Q: A tryptophan sits in a loop at the site of interest on mouse Bspry, the B box and SPRY domain-containing protein. What does a nanobody need to bind there?

The target is: SPLLTQLWAASVLGSLSGVEEVLIDERTVSPLLHLSEDRRTLTFIAKKSKVCSDEPERFDHWPNALAATAFQTGLHAWIVNVKHSCAYKVGVASDQLPRKGSGNDCRLGHNAFSWVFSRYDQEFCFSHNGYHEPLPLLRCPAQLGMLLDLQAGELVFYEPASGTVLHIHRASFPQVLFPVFAVADQLISIVRGPLAT

The starting nanobody is: EVQLVESGGGLVQPGGSLRLSCAASGFTFSSYAMSWVRQAPGKGLEWIGRIYSGGSTSYNPSLKSLVTISRDNSKNTLYLQMNSLRAEDTATYYCARDLGYSEWYDTGYFDYWGQGTTVTVSS

The two are predicted to dock like this:
């Protein structure tokens, strides 16, 4: 696969392109989450925050958030530090993902608008449209890399330290995709790209 | 009906230790993740940590060195061990059932709470 060849080359050569500056859009952040000042760290809080804004973009039930930057074409990569959390989801979502309510249409992986790698306890899964594919990982990754090739229709989850591919999903993706995040214990943090200054 | 009853609170001196218990009934305890949460006087709720049915734990990073959560599924009991207690640890401590445990892709919500047990750290 061309994407796998590109991923191998990036891993070997230290990934000089494609790793993006991804920041979380504070307007989308669930009241169950606290967002750090640098907009990279989501921390799960046990009870809904008194976050004041009634933003139309804000998730109000599930502990979700979206990145500020949307992807429409090309090849994109970003990395999330997940070593502290036993309950998270990371991946991509369509701009059509509903924000309000307790239904499956806002629950990542349970609808046609979200594609996520998830962890709960020692179980790992790729989920989309209510289909949950168990991923038999031998150990818990400390970091998760995501590589999205919109032209090839591929979403790759990999471990940056080793270059190991954990899962590949192939699909015809919608026109606009955002990195999407959920965390239900402790925290996850977006890793700065190598070009961050 | 689901019931969670905390016990073991009281007065303790700074530097002391205390173990809290939470007796659970009315549901299949061994199938649920459980959490401890505390509320200091005049403050908001602070999540302490979670224990999953298989015994794995996850802690609030600011409290990780001070607490240990355990469970005994045969006794339907959740425990919180606290060490090196400080005045700032004075709070009401609650156990809570984590709604999301029963599904491996769910996120946790606390649907049932105990009434709490009060810990006062004072000389």
């Amino acid at each position: 696969s061309p994407l796998l060849t590109q991923l191998w080359a990036a891993s070997v050569l230290g990934s000089l392109s494609g790793v993006e500056e991804v920041l979380i859009d504070e307007r989308t952040v669930s009241p169950l989450l606290h967002l750090s000042e640098d907009r990279r760290t989501l921390t799960f809080i046990a009870k809904k925050s008194k976050v004041c804004s009634d933003e139309p973009e804000r998730f109000d039930h599930w502990p979700n958030a979206l990145a500020a930057t949307a992807f429409q074409t090309g090849l994109h990569a970003w990395i999330v530090n997940v070593k502290h959390s036993c309950a998270y989801k990371v991946g991509v979502a369509s701009d059509q993902l509903p924000r309000k309510g307790s239904g499956n249409d806002c629950r990542l992986g349970h609808n046609a608008f979200s594609w996520v790698f998830s962890r709960y306890d020692q179980e790992f899964c790729f989920s989309h449209n209510g289909y949950h594919e168990p991923l038999p990982l031998l150990r818990c990754p400390a970091q998760l890399g995501m590589l999205l090739d919109l032209q090839a229709g591929e979403l790759v989850f990999y471990e940056p330290a080793s270059g190991t591919v954990l899962h590949i999903h192939r699909a015809s993706f919608p026109q606009v995709l955002f990195p999407v995040f959920a965390v239900a214990d402790q925290l996850i943090s977006i890793v700065r790209g190598p070009l961050a200054t | 009906e689901v019931q969670l009853v905390e016990s073991g609170g009281g007065l303790v001196q700074p530097g002391g230790s205390l173990r809290l218990s939470c007796a659970a009934s009315g549901f299949t305890f061994s199938s649920y993740a459980m959490s401890w949460v505390r509320q200091a006087p005049g403050k908001g709720l602070e999540w302490i940590g979670r224990i999953y049915s298989g015994g794995s734990t996850s802690y609030n990073p600011s409290l990780k060195s001070l607490v240990t959560i355990s469970r005994d599924n045969s006794k339907n009991t959740l425990y919180l061990q606290m060490n090196s207690l400080r005045a700032e640890d004075t709070a009401t401590y609650y156990c809570a059932r984590d709604l999301g445990y029963s599904e491996w892709y769910d996120t946790g919500y606390f649907d049932y709470w105990g009434q709490g047990t009060t810990v006062t750290v004072s000389s």

A: Every structure and binding effect here is computed, not measured. Numbering is sequential along each chain and follows no antibody scheme. The starting design, our current lead, has no reliable pose on the target.

Q: Then binder Tyr105, in CDR3, has no known partner. What happens to binding if we go with Y105T?

A: Nothing really; predicted binding is just as poor. There is still no dependable pose to interpret, and Tyr105 stays.

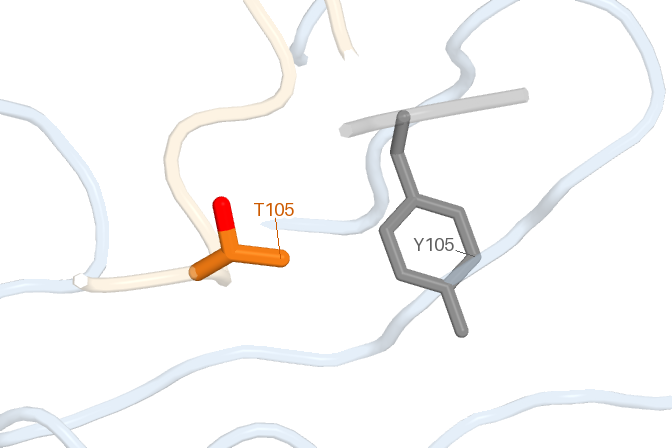
Y105T, with the old binder overlaid on the new pose, the old side chain gray and the new one orange; target residues, blue in close-ups, are too distant to appear. These views use one predicted model apiece and draw its polar contacts as dashes; only those that persist from model to model count as bonds in the text.

Q: Binder Tyr101 and Glu103, also in CDR3, have no assignable contacts either. Are Y101E and E103Y together likely to strengthen binding?

A: No, they are predicted to be neutral. This candidate also fails to settle on the target, so neither edit is kept.

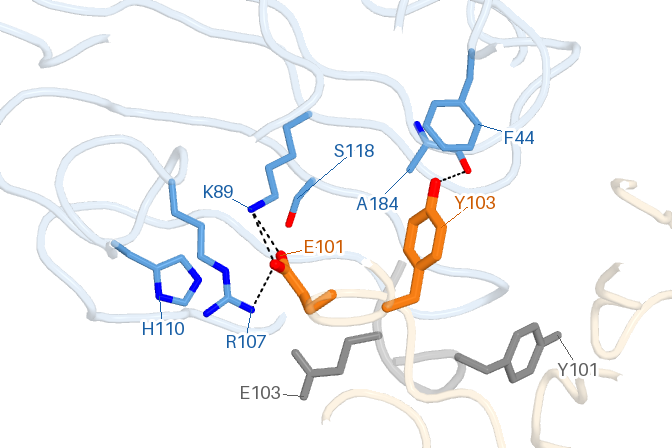
Y101E and E103Y in overlay, with target Phe44, Lys89, Arg107 and His110.

Q: Take S31R in CDR1, K64E in the framework and S102W in CDR3, all at positions without defined contacts. Does this candidate represent an improvement in binding?

A: Yes, a predicted improvement, and it becomes the current lead. A credible pose appears, with binder Trp102 against target Trp62 and Lys89. Binder Arg31 grazes target Asp121, while binder Glu64 has no lasting contact. The broad indole ring plausibly gives an anchor that serine cannot, though the three edits are not tested separately.

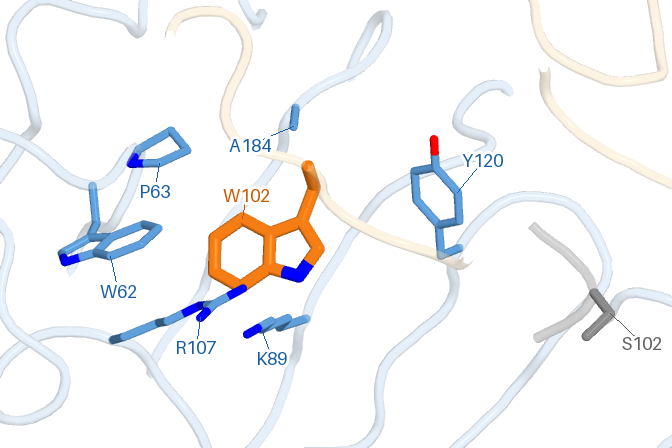
S102W in overlay, with target Trp62, Pro63, Lys89 and Tyr120.

Q: In CDR3, Leu99 now brushes target Tyr120, Glu103 lies against target Trp62, and Tyr105 rests on target His61 and hydrogen-bonds to its backbone. What happens with L99R, E103F and Y105E?

A: Predicted binding improves, and all three carry forward. Binder Arg99 forms a salt bridge with target Glu123, Phe103 meets target Tyr120 and Cys125, and Glu105 just reaches target Arg107. Binder Ala33 also settles against target Asp121, and the backbone of binder Trp104 hydrogen-bonds to target Arg107. Charge pairing and aromatic packing may both contribute.

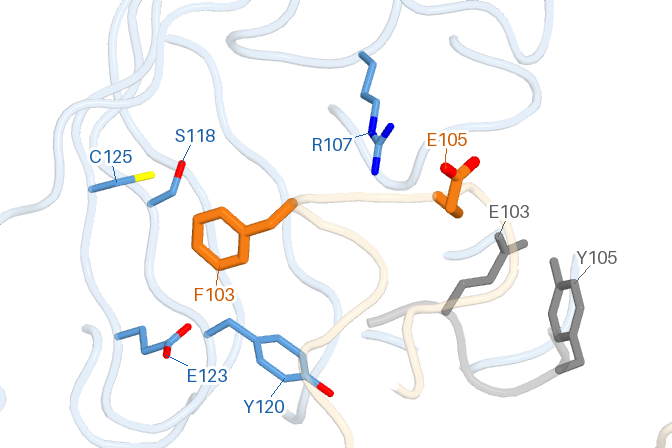
E103F and Y105E in overlay, with target Arg107, Tyr120, Glu123 and Cys125.

Q: With binder Phe103 against target Tyr120 and Cys125, is F103L likely to strengthen binding?

A: No, it is probably neutral by the predictions, so Phe103 stays. The pose shifts, taking Leu103 to target Phe44 and Ala46. Binder Arg99 gains packing with target Glu123, and the binder's Gly100 backbone and Tyr101 hydrogen-bond to target Tyr120 and Lys89, respectively. Binder Trp104 loses its backbone bond. The gains and losses may cancel.

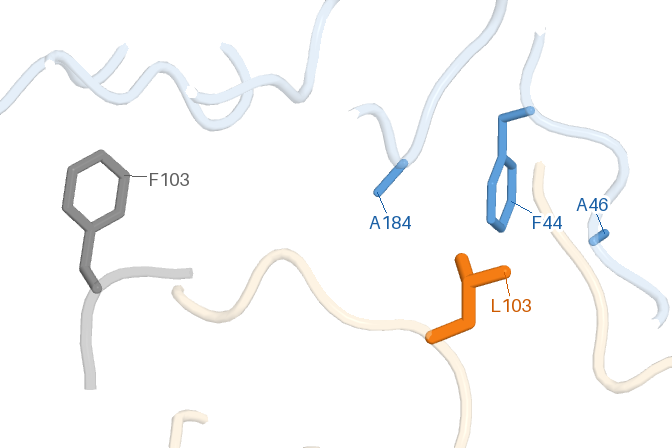
F103L in overlay, with target Phe44, Ala46 and Ala184.

Q: F103Y replaces that same phenylalanine, and G108E changes a CDR3 residue with no stable contact. Does this pair represent an improvement?

A: No; modelled binding is neither better nor worse, and the current lead stands. In a shifted pose, Tyr103 hydrogen-bonds to target His61 and lies against it, Trp62 and Pro63. Binder Tyr101 bonds to target Lys89 and His110 and leans on Arg107, while binder Trp104 again loses its bond. The loop seems to have several comparable arrangements at this stage.

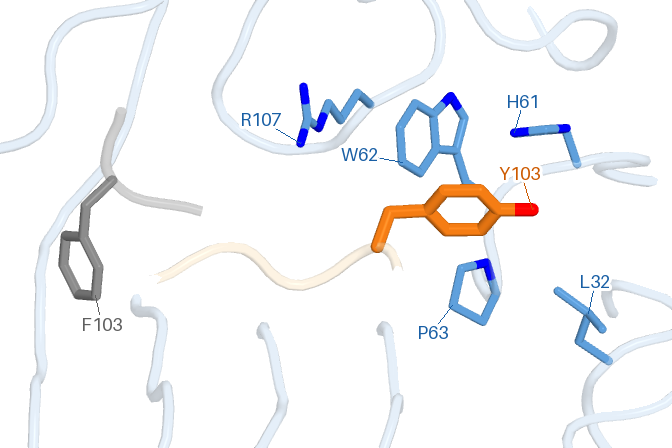
F103Y in overlay, with target Leu32, His61, Trp62 and Pro63.

Q: In the current lead, binder Tyr101 has no consistent partner. What happens to binding if we go with Y101G?

A: It is predicted to improve, and the edit is kept. Gly101 only skims target Tyr120, and binder Trp104 loses its bond to target Arg107, so the contacts do not explain the gain. Removing an idle ring may let the loop fit more easily.

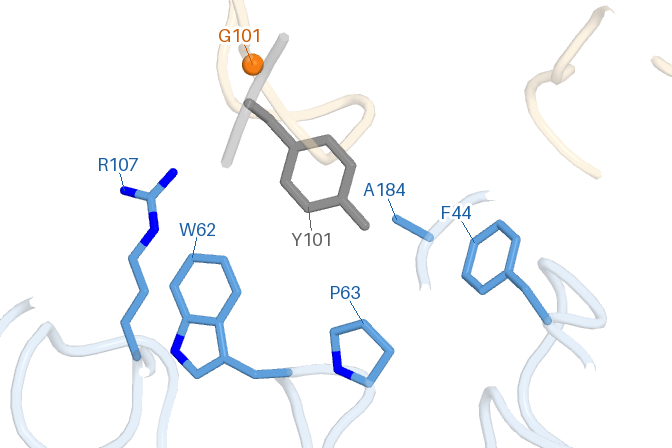
Y101G, with target Phe44, Trp62, Pro63 and Arg107.

Q: Binder Ser58, in CDR2, makes only glancing contact with target Phe44 and Ala184. Is S58Y likely to strengthen binding?

A: Yes, that is the prediction, and it joins the current lead. Tyr58 lies against target Phe44 and Ala46. This edit comes alone, so the credit is its own; the ring probably covers a nonpolar patch that serine is too short to fill.

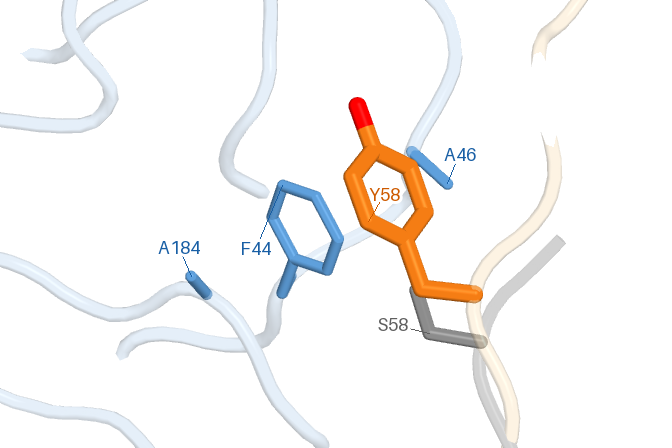
S58Y, with target Phe44, Ala46 and Ala184.

Q: Consider S30H, Y32W, Y52V, Y58M and G101F together. In CDR1, Ser30 has no regular partner and Tyr32 grazes target Asp121. In CDR2, Tyr52 nestles among target Cys86, Ala87, Tyr120, Asp121 and Asp185, and Tyr58 covers target Phe44 and Ala46. Binder Gly101 skims target Tyr120. Does this candidate represent an improvement?

A: No, a large predicted regression, and it is discarded. No trustworthy pose remains. Losing both CDR2 rings is a plausible cause, as is restoring a ring at 101, but no single edit can be blamed.

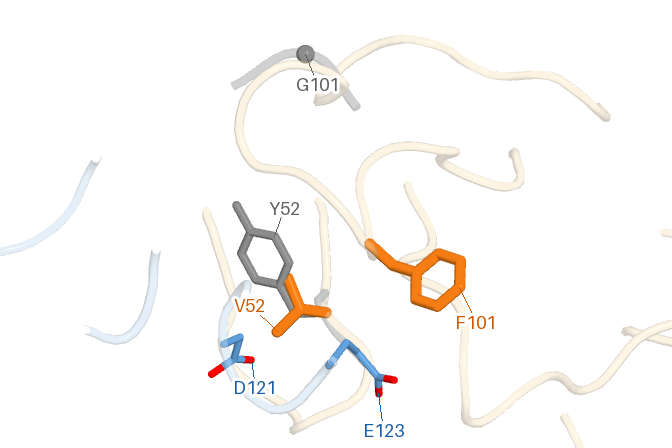
Y52V and G101F in overlay, with target Asp121 and Glu123.

Q: Binder Ser56, in CDR2, hydrogen-bonds to target Asp185. In CDR3, Gly101 and Asp106 lightly touch target Tyr120 and Arg107, respectively, while binder Trp104 and Gly108 hold no contact. What happens with S56N, G101E, W104G, D106Y and G108D?

A: Computed binding improves, making this the current lead. Glu101 forms salt bridges with target Lys89 and Arg107 and a hydrogen bond with His110. On the binder, Asn56 keeps the bond to target Asp185, Tyr106 rests on target Trp62, and Gly104 and Asp108 remain unengaged. Binder Tyr58 adds packing and a hydrogen bond with target Asp185, plus a bond to the target's Gln186 backbone, while binder Arg50 loses its packing against target Tyr120.

An acid suits that basic patch, though its share of the gain is not isolated. Glu101 paired with Tyr103 does nothing for the starting design, so it may need the rest of the interface to position it.

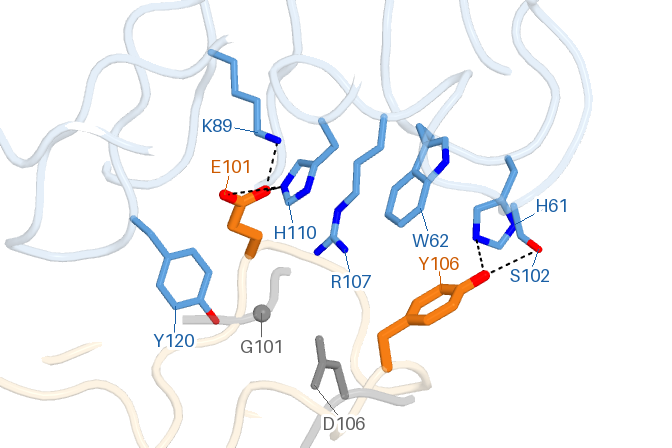
G101E and D106Y, with target Trp62, Lys89, Arg107 and His110.

Q: Binder Phe103 now sits among target Leu32, His61, Trp62 and Pro63. Is F103L likely to strengthen binding in this setting?

A: No, it is expected to weaken it, and Phe103 stays. Leu103 retains only target Trp62. Binder Arg50, Asn56 and Arg99 gain some packing, but Tyr52 and Tyr58 lose their hold on target Asp185. The same edit is neutral earlier, which suggests that the ring matters once it occupies this pocket.

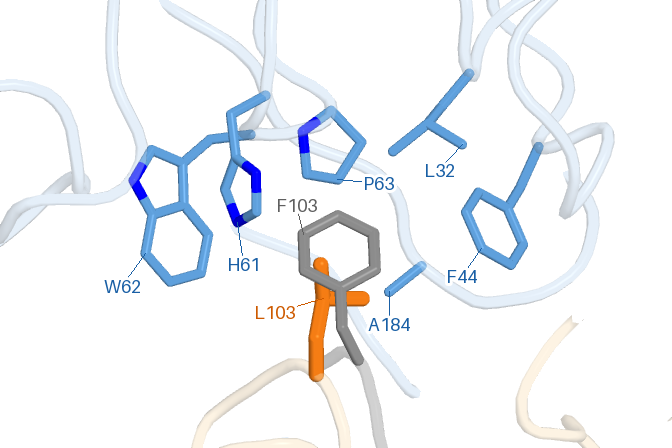
F103L, with target Leu32, His61, Trp62 and Pro63.

Q: F103W puts a larger ring in place of that same phenylalanine. Does it represent an improvement in binding?

A: No, a predicted regression, so it is not kept. Trp103 is out of the pocket and merely brushes target Arg107. Binder Tyr58 loses its links to target Asp185 and Gln186, although binder Arg50, Arg99 and Glu101 gain packing. The pocket seems too tight for tryptophan and poorly filled by leucine.

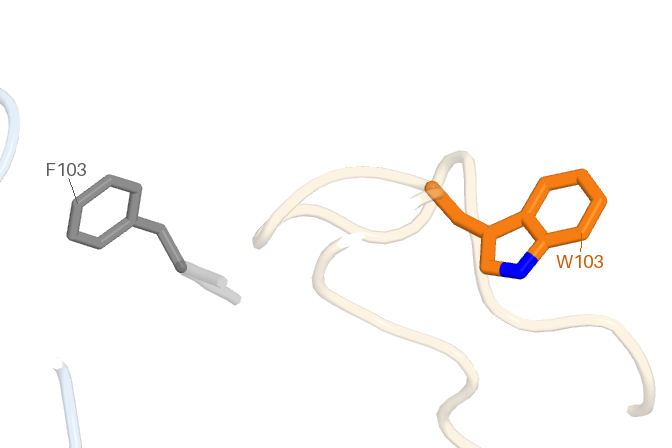
F103W in overlay, with no target residue near enough to draw.

Q: Binder Gly100, in CDR3, hydrogen-bonds through its backbone to target Tyr120. What happens if we go with G100E?

A: Predicted binding gets far weaker, and Gly100 stays. The nanobody can no longer be placed with confidence. There may be no room for a side chain, or the loop may need glycine's backbone freedom; an unwelcome charge is also possible.

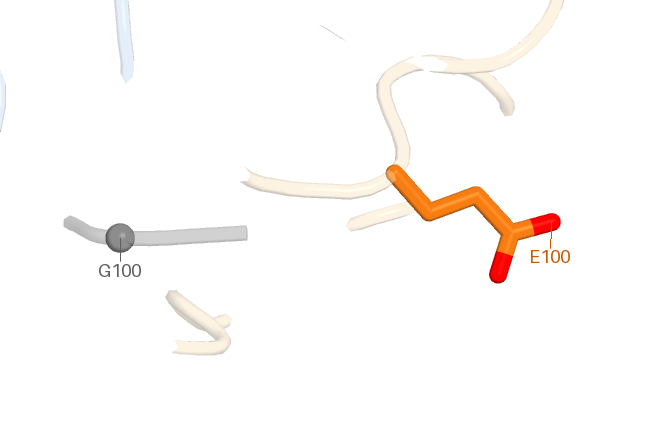
G100E in overlay, with no target residue within drawing distance.

Q: Binder Tyr106 rests on target Trp62. Is Y106S likely to strengthen binding?

A: No, the predicted effect is about neutral, and the current lead is unchanged. Ser106 makes no lasting contact, binder Phe103 loses target Pro63, and binder Glu101 gains packing with target Lys89. The ring at 106 appears dispensable, perhaps because other binder rings already cover target Trp62.

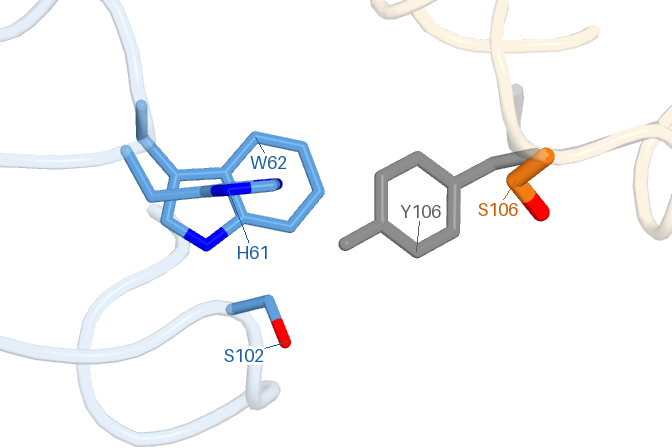
Y106S, with target His61, Trp62 and Ser102.

Q: Which design comes out best overall?

A: The candidate that adds S56N, G101E, W104G, D106Y and G108D to the retained S31R, S58Y, K64E, L99R, S102W, E103F and Y105E. It has a confidently modelled interface and far better predicted binding than the start.

Its sequence is: EVQLVESGGGLVQPGGSLRLSCAASGFTFSRYAMSWVRQAPGKGLEWIGRIYSGGNTYYNPSLESLVTISRDNSKNTLYLQMNSLRAEDTATYYCARDRGEWFGEYTDYFDYWGQGTTVTVSS

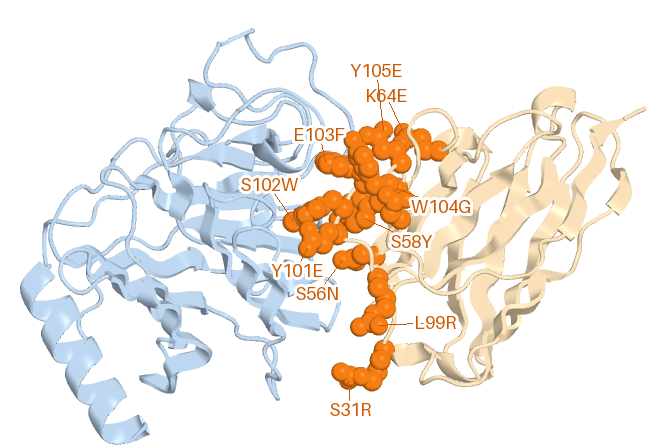
The whole final complex, with the target pale blue, the binder pale orange and the side chains that differ from the start as orange spheres.

Q: So what does this target want from a binder?

A: The predictions favor an aromatic core bordered by matched charges. In CDR3, Trp102 spreads across the target's Trp62, Pro63, Ala87 to Lys89 and Ala182 to Ala184, while binder Phe103 fits beside target Leu32 and His61 to Pro63. In CDR2, Tyr52 sits by target Cys86 and Tyr120, and Tyr58 covers target Phe44 and Ala46 while bonding to target Asp185. Single edits support binder positions 58 and 103 most directly.

Around that core, they favor an acid at binder 101 facing target Lys89 and Arg107, a base at 99 facing target Glu123, and glycine at 100 beside target Tyr120. Small polar residues at binder 53 and 56 supply hydrogen bonds to target Asp121, Gln122 and Asp185, while binder 106 tolerates serine. They argue against glutamate at 100, an idle ring at 101, a smaller or larger side chain at 103 once it is seated and, less certainly, removing the CDR2 tyrosines.